Scientist: The target is a tail terminator protein, with this sequence: MTAPTVARVLDALAQHLHDQDVATFQPDGVYPATVTRPAVYFGQLHDKPDTAVSINHYWTDPDTFTTVGSPLMRIQLRWRGDLDPRTVHTLADHAFERLHTQTPGPWPGGLRPQWVQRILVAPIEPDSNGRWMRCDSYEIRLNPGAETP

The starting design is a 67-residue minibinder: QRELTKEEFIKELEKEFQDMARHEGVTLTDENLKSLGRKMYKAEYQGGIDEVMADFYELVEEAKRKQ

Backbone model:
Amino acid sequence: MTAPTVARVLDALAQHLHDQDVATFQPDGVYPATVTRPAVYFGQLHDKPDTAVSINHYWTDPDTFTTVGSPLMRIQLRWRGDLDPRTVHTLADHAFERLHTQTPGPWPGGLRPQWVQRILVAPIEPDSNGRWMRCDSYEIRLNPGAETP
Amino acid sequence: QRELTKEEFIKELEKEFQDMARHEGVTLTDENLKSLGRKMYKAEYQGGIDEVMADFYELVEEAKRKQ
């Protein structure tokens, strides 16, 4: 029994955001030019659709990374809204309301977060096209019983 | 929740790197923390987080060798 891979955690988080009506996730990464909820990417945002979020893992605590340990990871959610700065705040806050908790329910793919916490909120800045961006950092601890597929 | 200024946010990033270094078993210098904080601030908006984290891990390994 091994700790979940980063890729599995990222997929589960993307699907969870979709299931919670925070974002829209297509596993193949292909979206129409307009979406009703932000499109999910991993790594870099694409130019369209305008509203989007990228999920980026950046650190795993080595002291908790074992086959039976309780993995601790840090992940960035980089949000892009539209020309109205309130849009990006609304998108990021919706995610906060559904993620920040000491008693999270199960995530897709059999993952079991122990807790999820937003640890940092960047000030908003526009991209080169004037669309407002906001980056929130989250810390995720998984239960020791998290399984690989 | 009050929006942080750029300089306040960079200081928070320095604290995050300090915390991650502590979990890695090392202490980084103030000079290195300031450099990482500024690089990560740029990466928040321009991308390149992987490169900043590679720099972080290099500094961590260097610090471990000095222990």

How does it sit?

Colleague: The structures and binding effects are all computed, not measured, and may be mistaken. The binder's first helix lays Phe9 and Leu13 against target Leu120, pairs Glu16 and Asp19 with target Arg74, and reaches target Trp59 through Met20, His23 and Glu24. Its second helix hydrogen-bonds to target Gln76, Arg78, Pro123 and Glu125. Its third rests against target Tyr58, Trp59 and Gln76.

Scientist: What would you expect from the binder mutations E16W and F56L?

Colleague: Expect much weaker binding, likely. Binder Glu16 hydrogen-bonds to target Tyr58 and forms a salt bridge with Arg74, while binder Phe56 only grazes the target. The variant has no reliable placement, perhaps because bulky, neutral tryptophan cannot replace that charge pair.

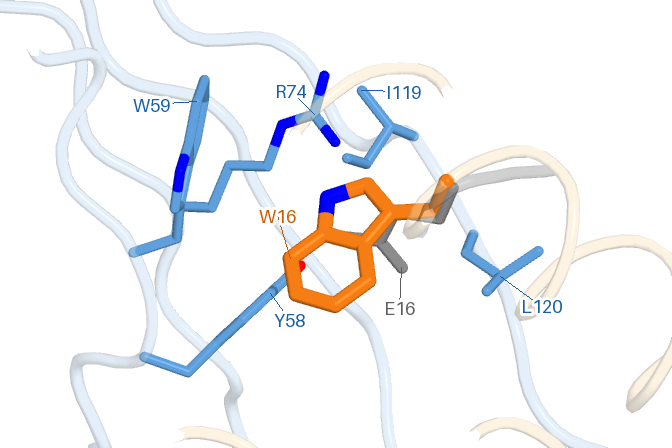
E16W is laid onto the earlier pose, with the old side chain gray, the new one orange, and target residues including Tyr58 and Arg74 blue. Each close-up shows one of several predicted models, with close polar atoms joined by dashes; a bond that most other predictions lack is treated as absent in the text.

Scientist: After Y45M and Y57I, does the binder attach better?

Colleague: No, it is predicted to attach far less well. Binder Met45 lies against target Glu125 and Met133 but lacks tyrosine's hydrogen bond to the Pro123 backbone. In the third helix, Ile57 loses the contact with target Trp59, which may need a large ring.

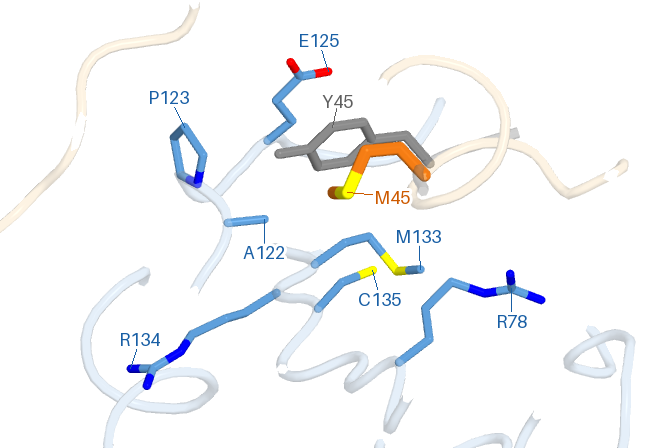
Y45M is shown near target Pro123, Glu125 and Met133.

Scientist: Is the variant with E3F, D19Q and H23N a downgrade from the best design so far?

Colleague: Yes, a large predicted downgrade, with no dependable binding position. The original residues bond to the target's Ile124 backbone, Arg74 and Asp61, respectively, so several polar links are at risk together.

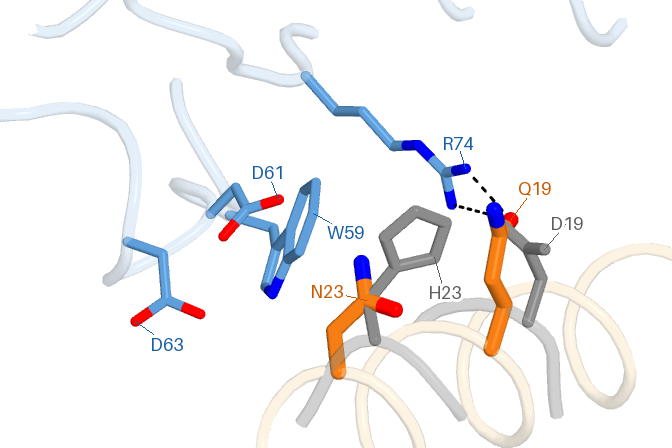
H23N and D19Q are shown near target Trp59, Asp61 and Arg74.

Scientist: What should I expect from H23K with Y45I?

Colleague: Expect roughly unchanged binding. Binder Lys23 still touches target Trp59, but gives up the hydrogen bond to Asp61 and sits near the similarly charged Arg74. Binder Ile45 keeps contact with target Glu125 without bonding to Pro123. The contacts do not explain why these losses are tolerated, and neither mutation is kept.

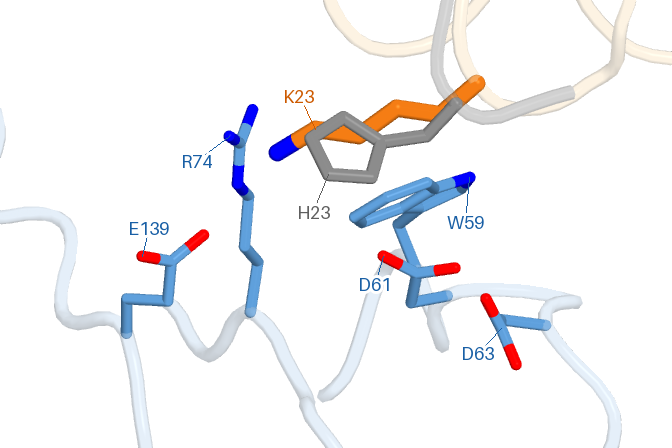
H23K is shown near target Trp59, Asp61 and Arg74.

Scientist: Do F9L, M20V and Y57N make it attach better?

Colleague: No, far less well in the prediction, which cannot settle on a placement. Binder Phe9 covers target Leu120 through Pro123, while binder Met20 and Tyr57 both touch target Trp59. Shrinking all three plausibly removes too much nonpolar packing.

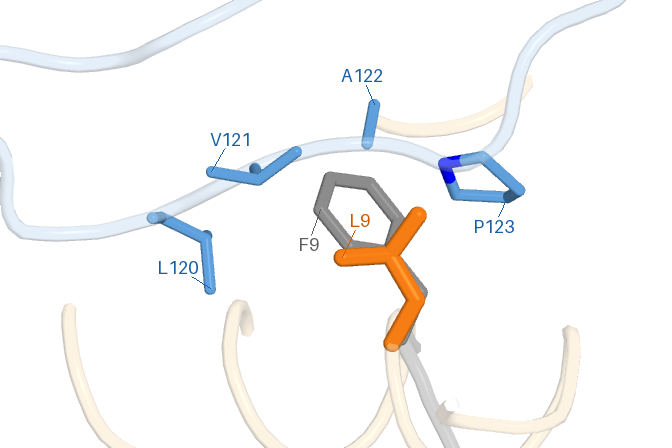
F9L is laid onto the earlier pose beside target Leu120 through Pro123.

Scientist: Should Q1E, E16R and Y45A count as a downgrade?

Colleague: Yes, a steep computed downgrade, with the docking uncertain. Binder Gln1 merely brushes target Arg118. The likelier problems are binder Arg16 facing a like charge in target Arg74, and alanine removing the ring that rests on target Glu125.

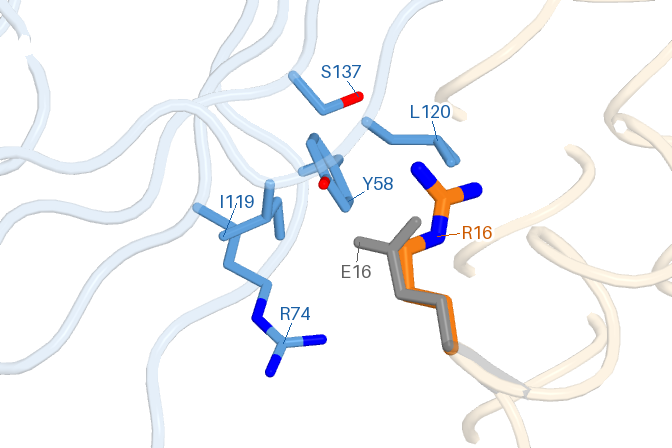
E16R is laid onto the earlier pose near target Tyr58 and Arg74.

Scientist: What would E3V, M20F and E24D do?

Colleague: Expect about the same binding, so the starting design stays. Binder Phe20 takes over methionine's contacts with target Tyr58, Trp59 and Arg74, suggesting room for a ring. The shorter binder Asp24 loses the hydrogen bond to target Trp59, and binder Val3 shifts to target Val121. New contacts from binder Gln1 to target Arg118 and Ile119 may compensate.

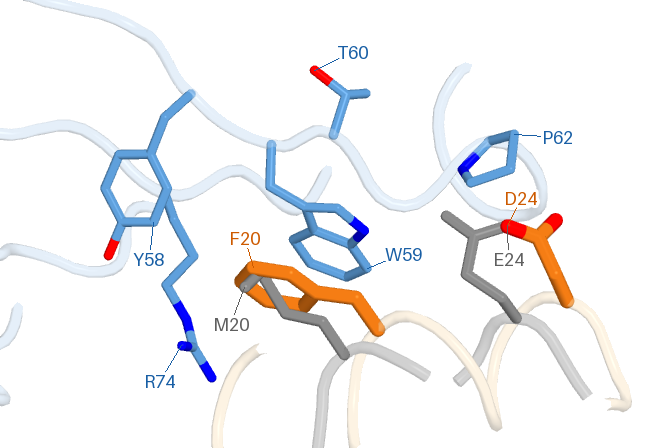
M20F and E24D are shown near target Tyr58, Trp59 and Pro62.

Scientist: With E3L and E12R, is attachment better?

Colleague: No, it is predicted to be much poorer, and no trustworthy arrangement emerges. Binder Glu3 bonds to the target's Ile124 backbone, and binder Glu12 leans on target Leu120. Since valine is tolerated at binder position 3, the charge reversal is a suspect, though not an isolated one.

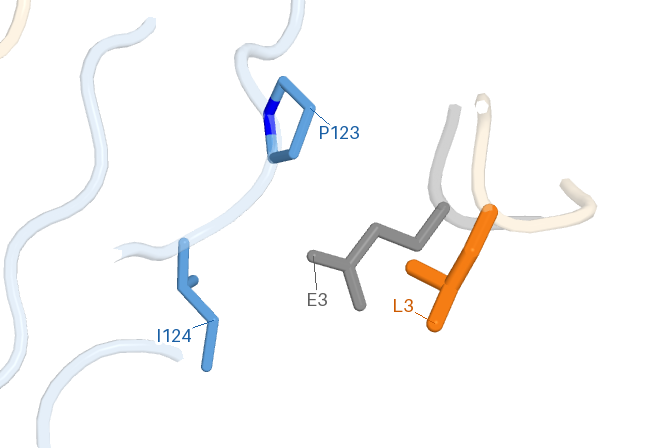
E3L is shown beside target Pro123 and Ile124.

Scientist: Is combining E16F, H23K and I49Y a downgrade?

Colleague: Yes, a severe modelled downgrade, without a clear binding position. Phenylalanine cannot keep the salt bridge to target Arg74, and tyrosine may crowd the spot where binder Ile49 meets target Gln76. H23K is less suspect, being tolerated earlier.

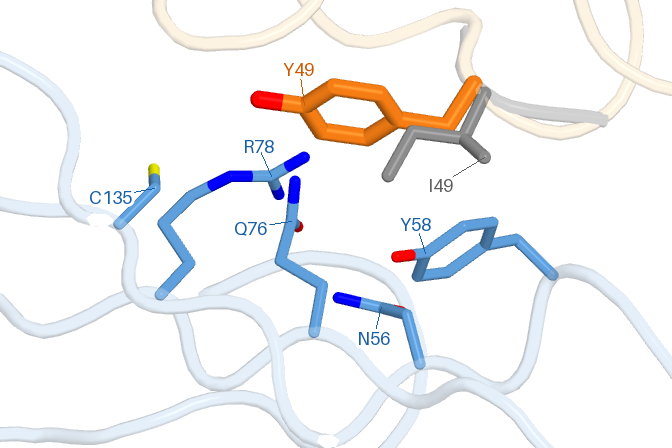
I49Y is laid onto the earlier pose near target Asn56, Tyr58 and Gln76.

Scientist: What do you expect from T5S, D19Q and G37A?

Colleague: Expect weaker binding, likely. Binder positions 5 and 37 have little or no target contact before or after. Binder Gln19 replaces the salt bridge to target Arg74 with a hydrogen bond, so reduced charge attraction may contribute.

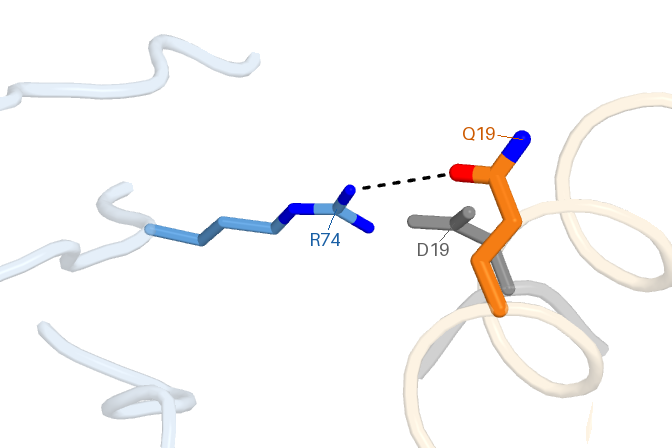
D19Q is shown beside target Arg74.

Scientist: Does it attach better after E16D and Y45W?

Colleague: No, the prediction is far worse and leaves its position unresolved. Aspartate keeps the charge but may be too short to reach both target Tyr58 and Arg74. Tryptophan also lacks the hydroxyl that tyrosine offers the target's Pro123 backbone.

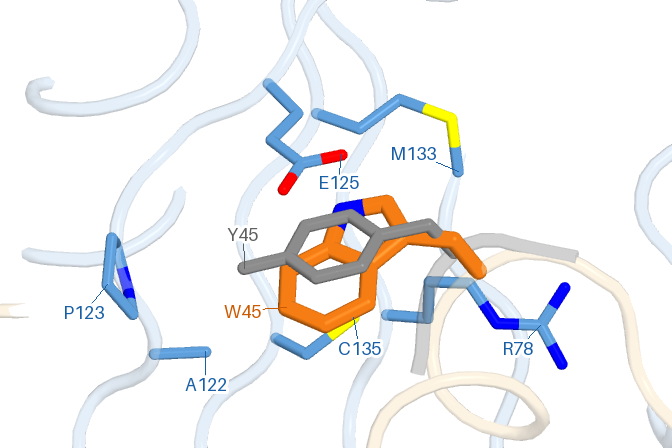
Y45W is shown near target Pro123, Glu125 and Met133.

Scientist: Would you call F9A, Y41M and Y45I a downgrade?

Colleague: Yes, a predicted downgrade. Binder Ala9 retains only target Pro123 from phenylalanine's broad patch, and the tyrosines' hydrogen bonds to target Glu125 and Pro123 disappear. Binder Glu16 also loses packing, so the cost may be shared.

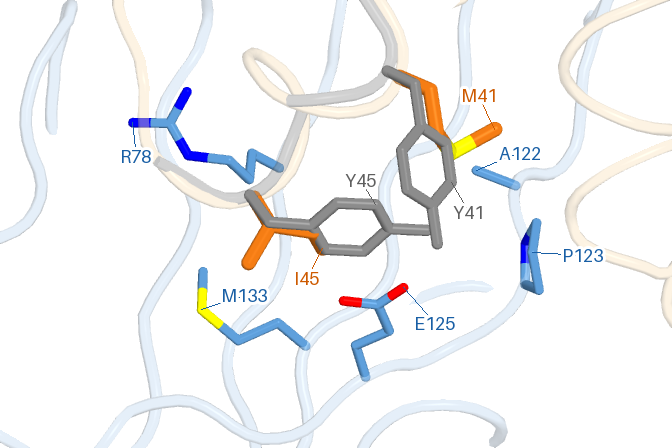
Y45I and Y41M are shown near target Pro123 and Glu125.

Scientist: What if E16W is paired with A43E?

Colleague: Expect much weaker binding, with no credible placement. Binder Ala43 bonds to target Arg78 through its backbone, which needs no acidic side chain. Losing glutamate's links to target Tyr58 and Arg74 is again a plausible cause.

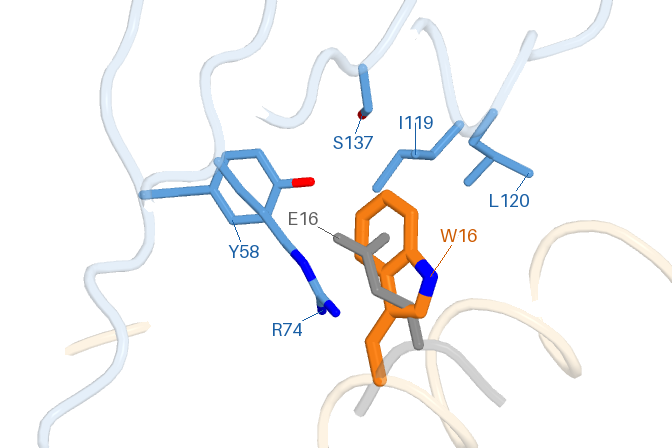
E16W is shown near target Tyr58, Arg74 and Leu120.

Scientist: Do E3Q and M53L improve attachment?

Colleague: No, computed attachment is far poorer, and the binding geometry is uncertain. Binder Met53 lies against target Tyr58 and Trp59, where branched leucine may fit less well than flexible methionine. The change beside target Pro123 and Ile124 could also matter.

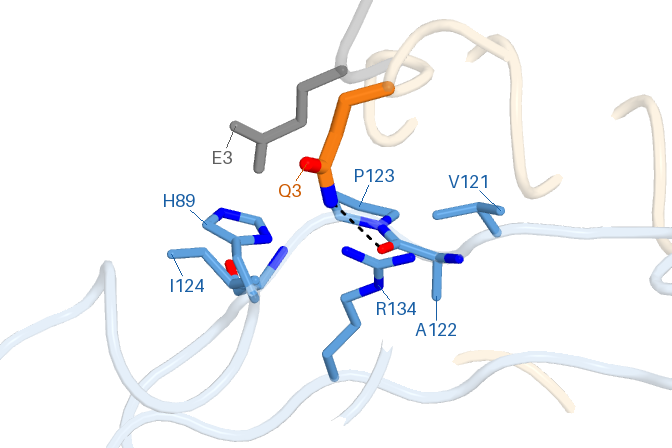
E3Q is shown near target Pro123, Ile124 and Arg134.

Scientist: Is E3M with E44D a downgrade?

Colleague: No, a predicted upgrade, and both mutations carry forward. Binder Met3 stays against target Pro123 but drops the bond to Ile124. Binder Asp44 preserves glutamate's contacts with target Gln76, Arg78 and Cys135. Binder Ile49 gains packing on target Tyr58, but the contacts offer little other explanation.

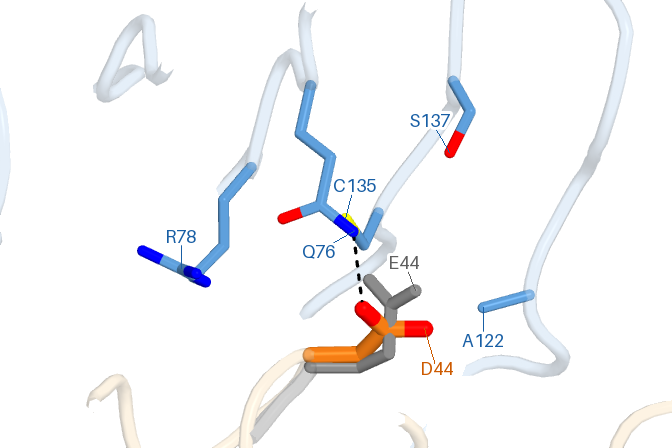
E44D is shown near target Gln76, Arg78 and Cys135.

Scientist: What would adding M40V and G47S do?

Colleague: Expect much weaker binding than the best design so far. Binder Met40 only skims target Tyr58 and Gln76, and the binder's loop residue Gly47 skims target Gln44 and Arg78. Their replacements touch even less, and binder Asp44 loses its contacts. The originals may help position the end of the second helix, and they stay.

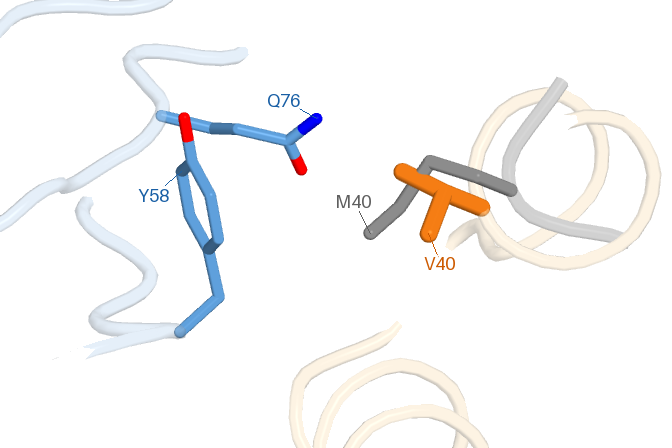
M40V is shown near target Tyr58 and Gln76.

Scientist: After E24Y and D44M, does it attach better?

Colleague: Yes, it is predicted to attach better, making this the best design so far. Binder Tyr24 keeps the hydrogen bond to target Trp59 and offers a ring to Pro62. Binder Met44 trades the hydrogen bond to target Gln76 for packing, retaining the links to Arg78 and Cys135. Burying less charge may help at either site.

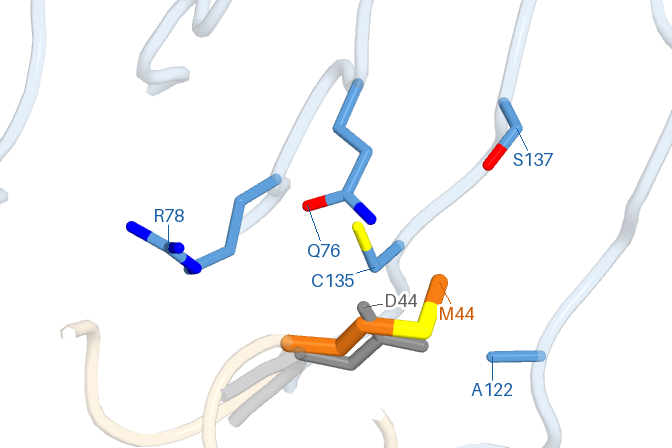
D44M is shown near target Gln76, Ala122 and Cys135.

Scientist: Is adding Q1N, F9A and H23R a downgrade?

Colleague: No, a computed upgrade, and all three are kept. Where histidine only packs, binder Arg23 forms salt bridges with target Asp61 and Asp63 while still touching Trp59 and Pro62. Binder Asn1 gains hydrogen bonds to target Arg118. Binder Ala9 gives up most of phenylalanine's packing, but binder Leu4 now pairs backbones with target Val121, and binder Met3 reaches target His89 and Arg134. These gains seem to outweigh losses that include binder Asp19's salt bridge, though no single mutation can take the credit.

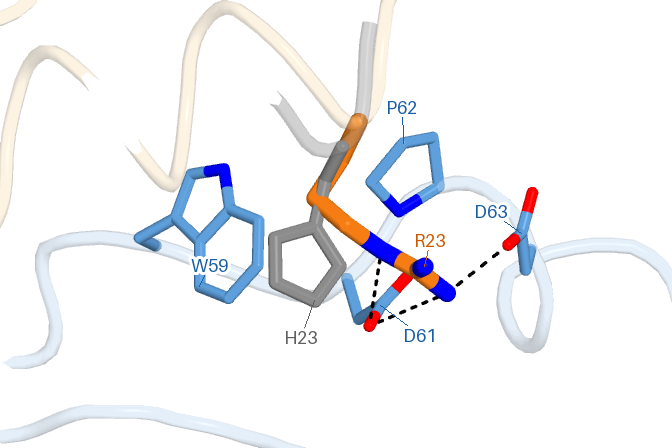
H23R is shown near target Trp59, Asp61, Pro62 and Asp63.

Scientist: Which design is best overall?

Colleague: The one carrying Q1N, E3M, F9A, H23R, E24Y and E44M, which is predicted to bind far better than the start: NRMLTKEEAIKELEKEFQDMARRYGVTLTDENLKSLGRKMYKAMYQGGIDEVMADFYELVEEAKRKQ

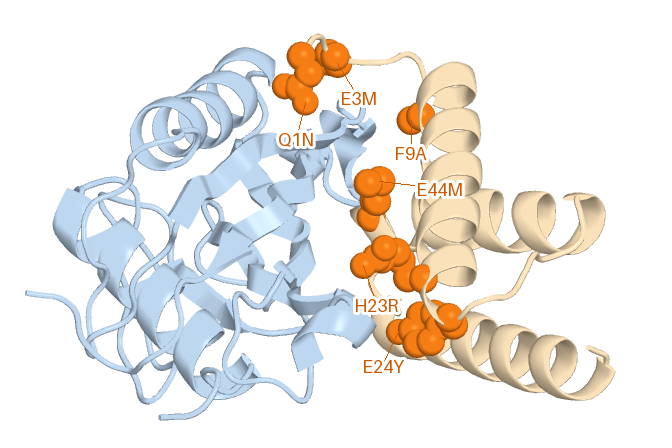
The final complex shows the target in pale blue, the binder in pale orange, and side chains that differ from the start as orange spheres.

Scientist: What does this target want from a binder?

Colleague: The predictions favor glutamate at binder position 16, facing target Tyr58 and Arg74. Every variant replacing it fares far worse, though always alongside other mutations. Around target Trp59, they favor nonpolar packing from binder Met20 and Met53, a hydrogen bond from Tyr24, and a long positive side chain, Arg23, reaching the target's Asp61 and Asp63.

They also favor binder Leu13 against target Leu120, binder Tyr41 and Tyr45 bonding to target Glu125 and Pro123, and the backbone of binder Ala43 and Met44 holding target Arg78. A small residue at binder position 9 does well only where the binder's opening loop gains contacts. They argue against shrinking several packing residues at once and suggest caution about enlarging binder Ile49, removing the ring of Tyr57, or altering Met40 and Gly47, which may support the interface while hardly touching the target.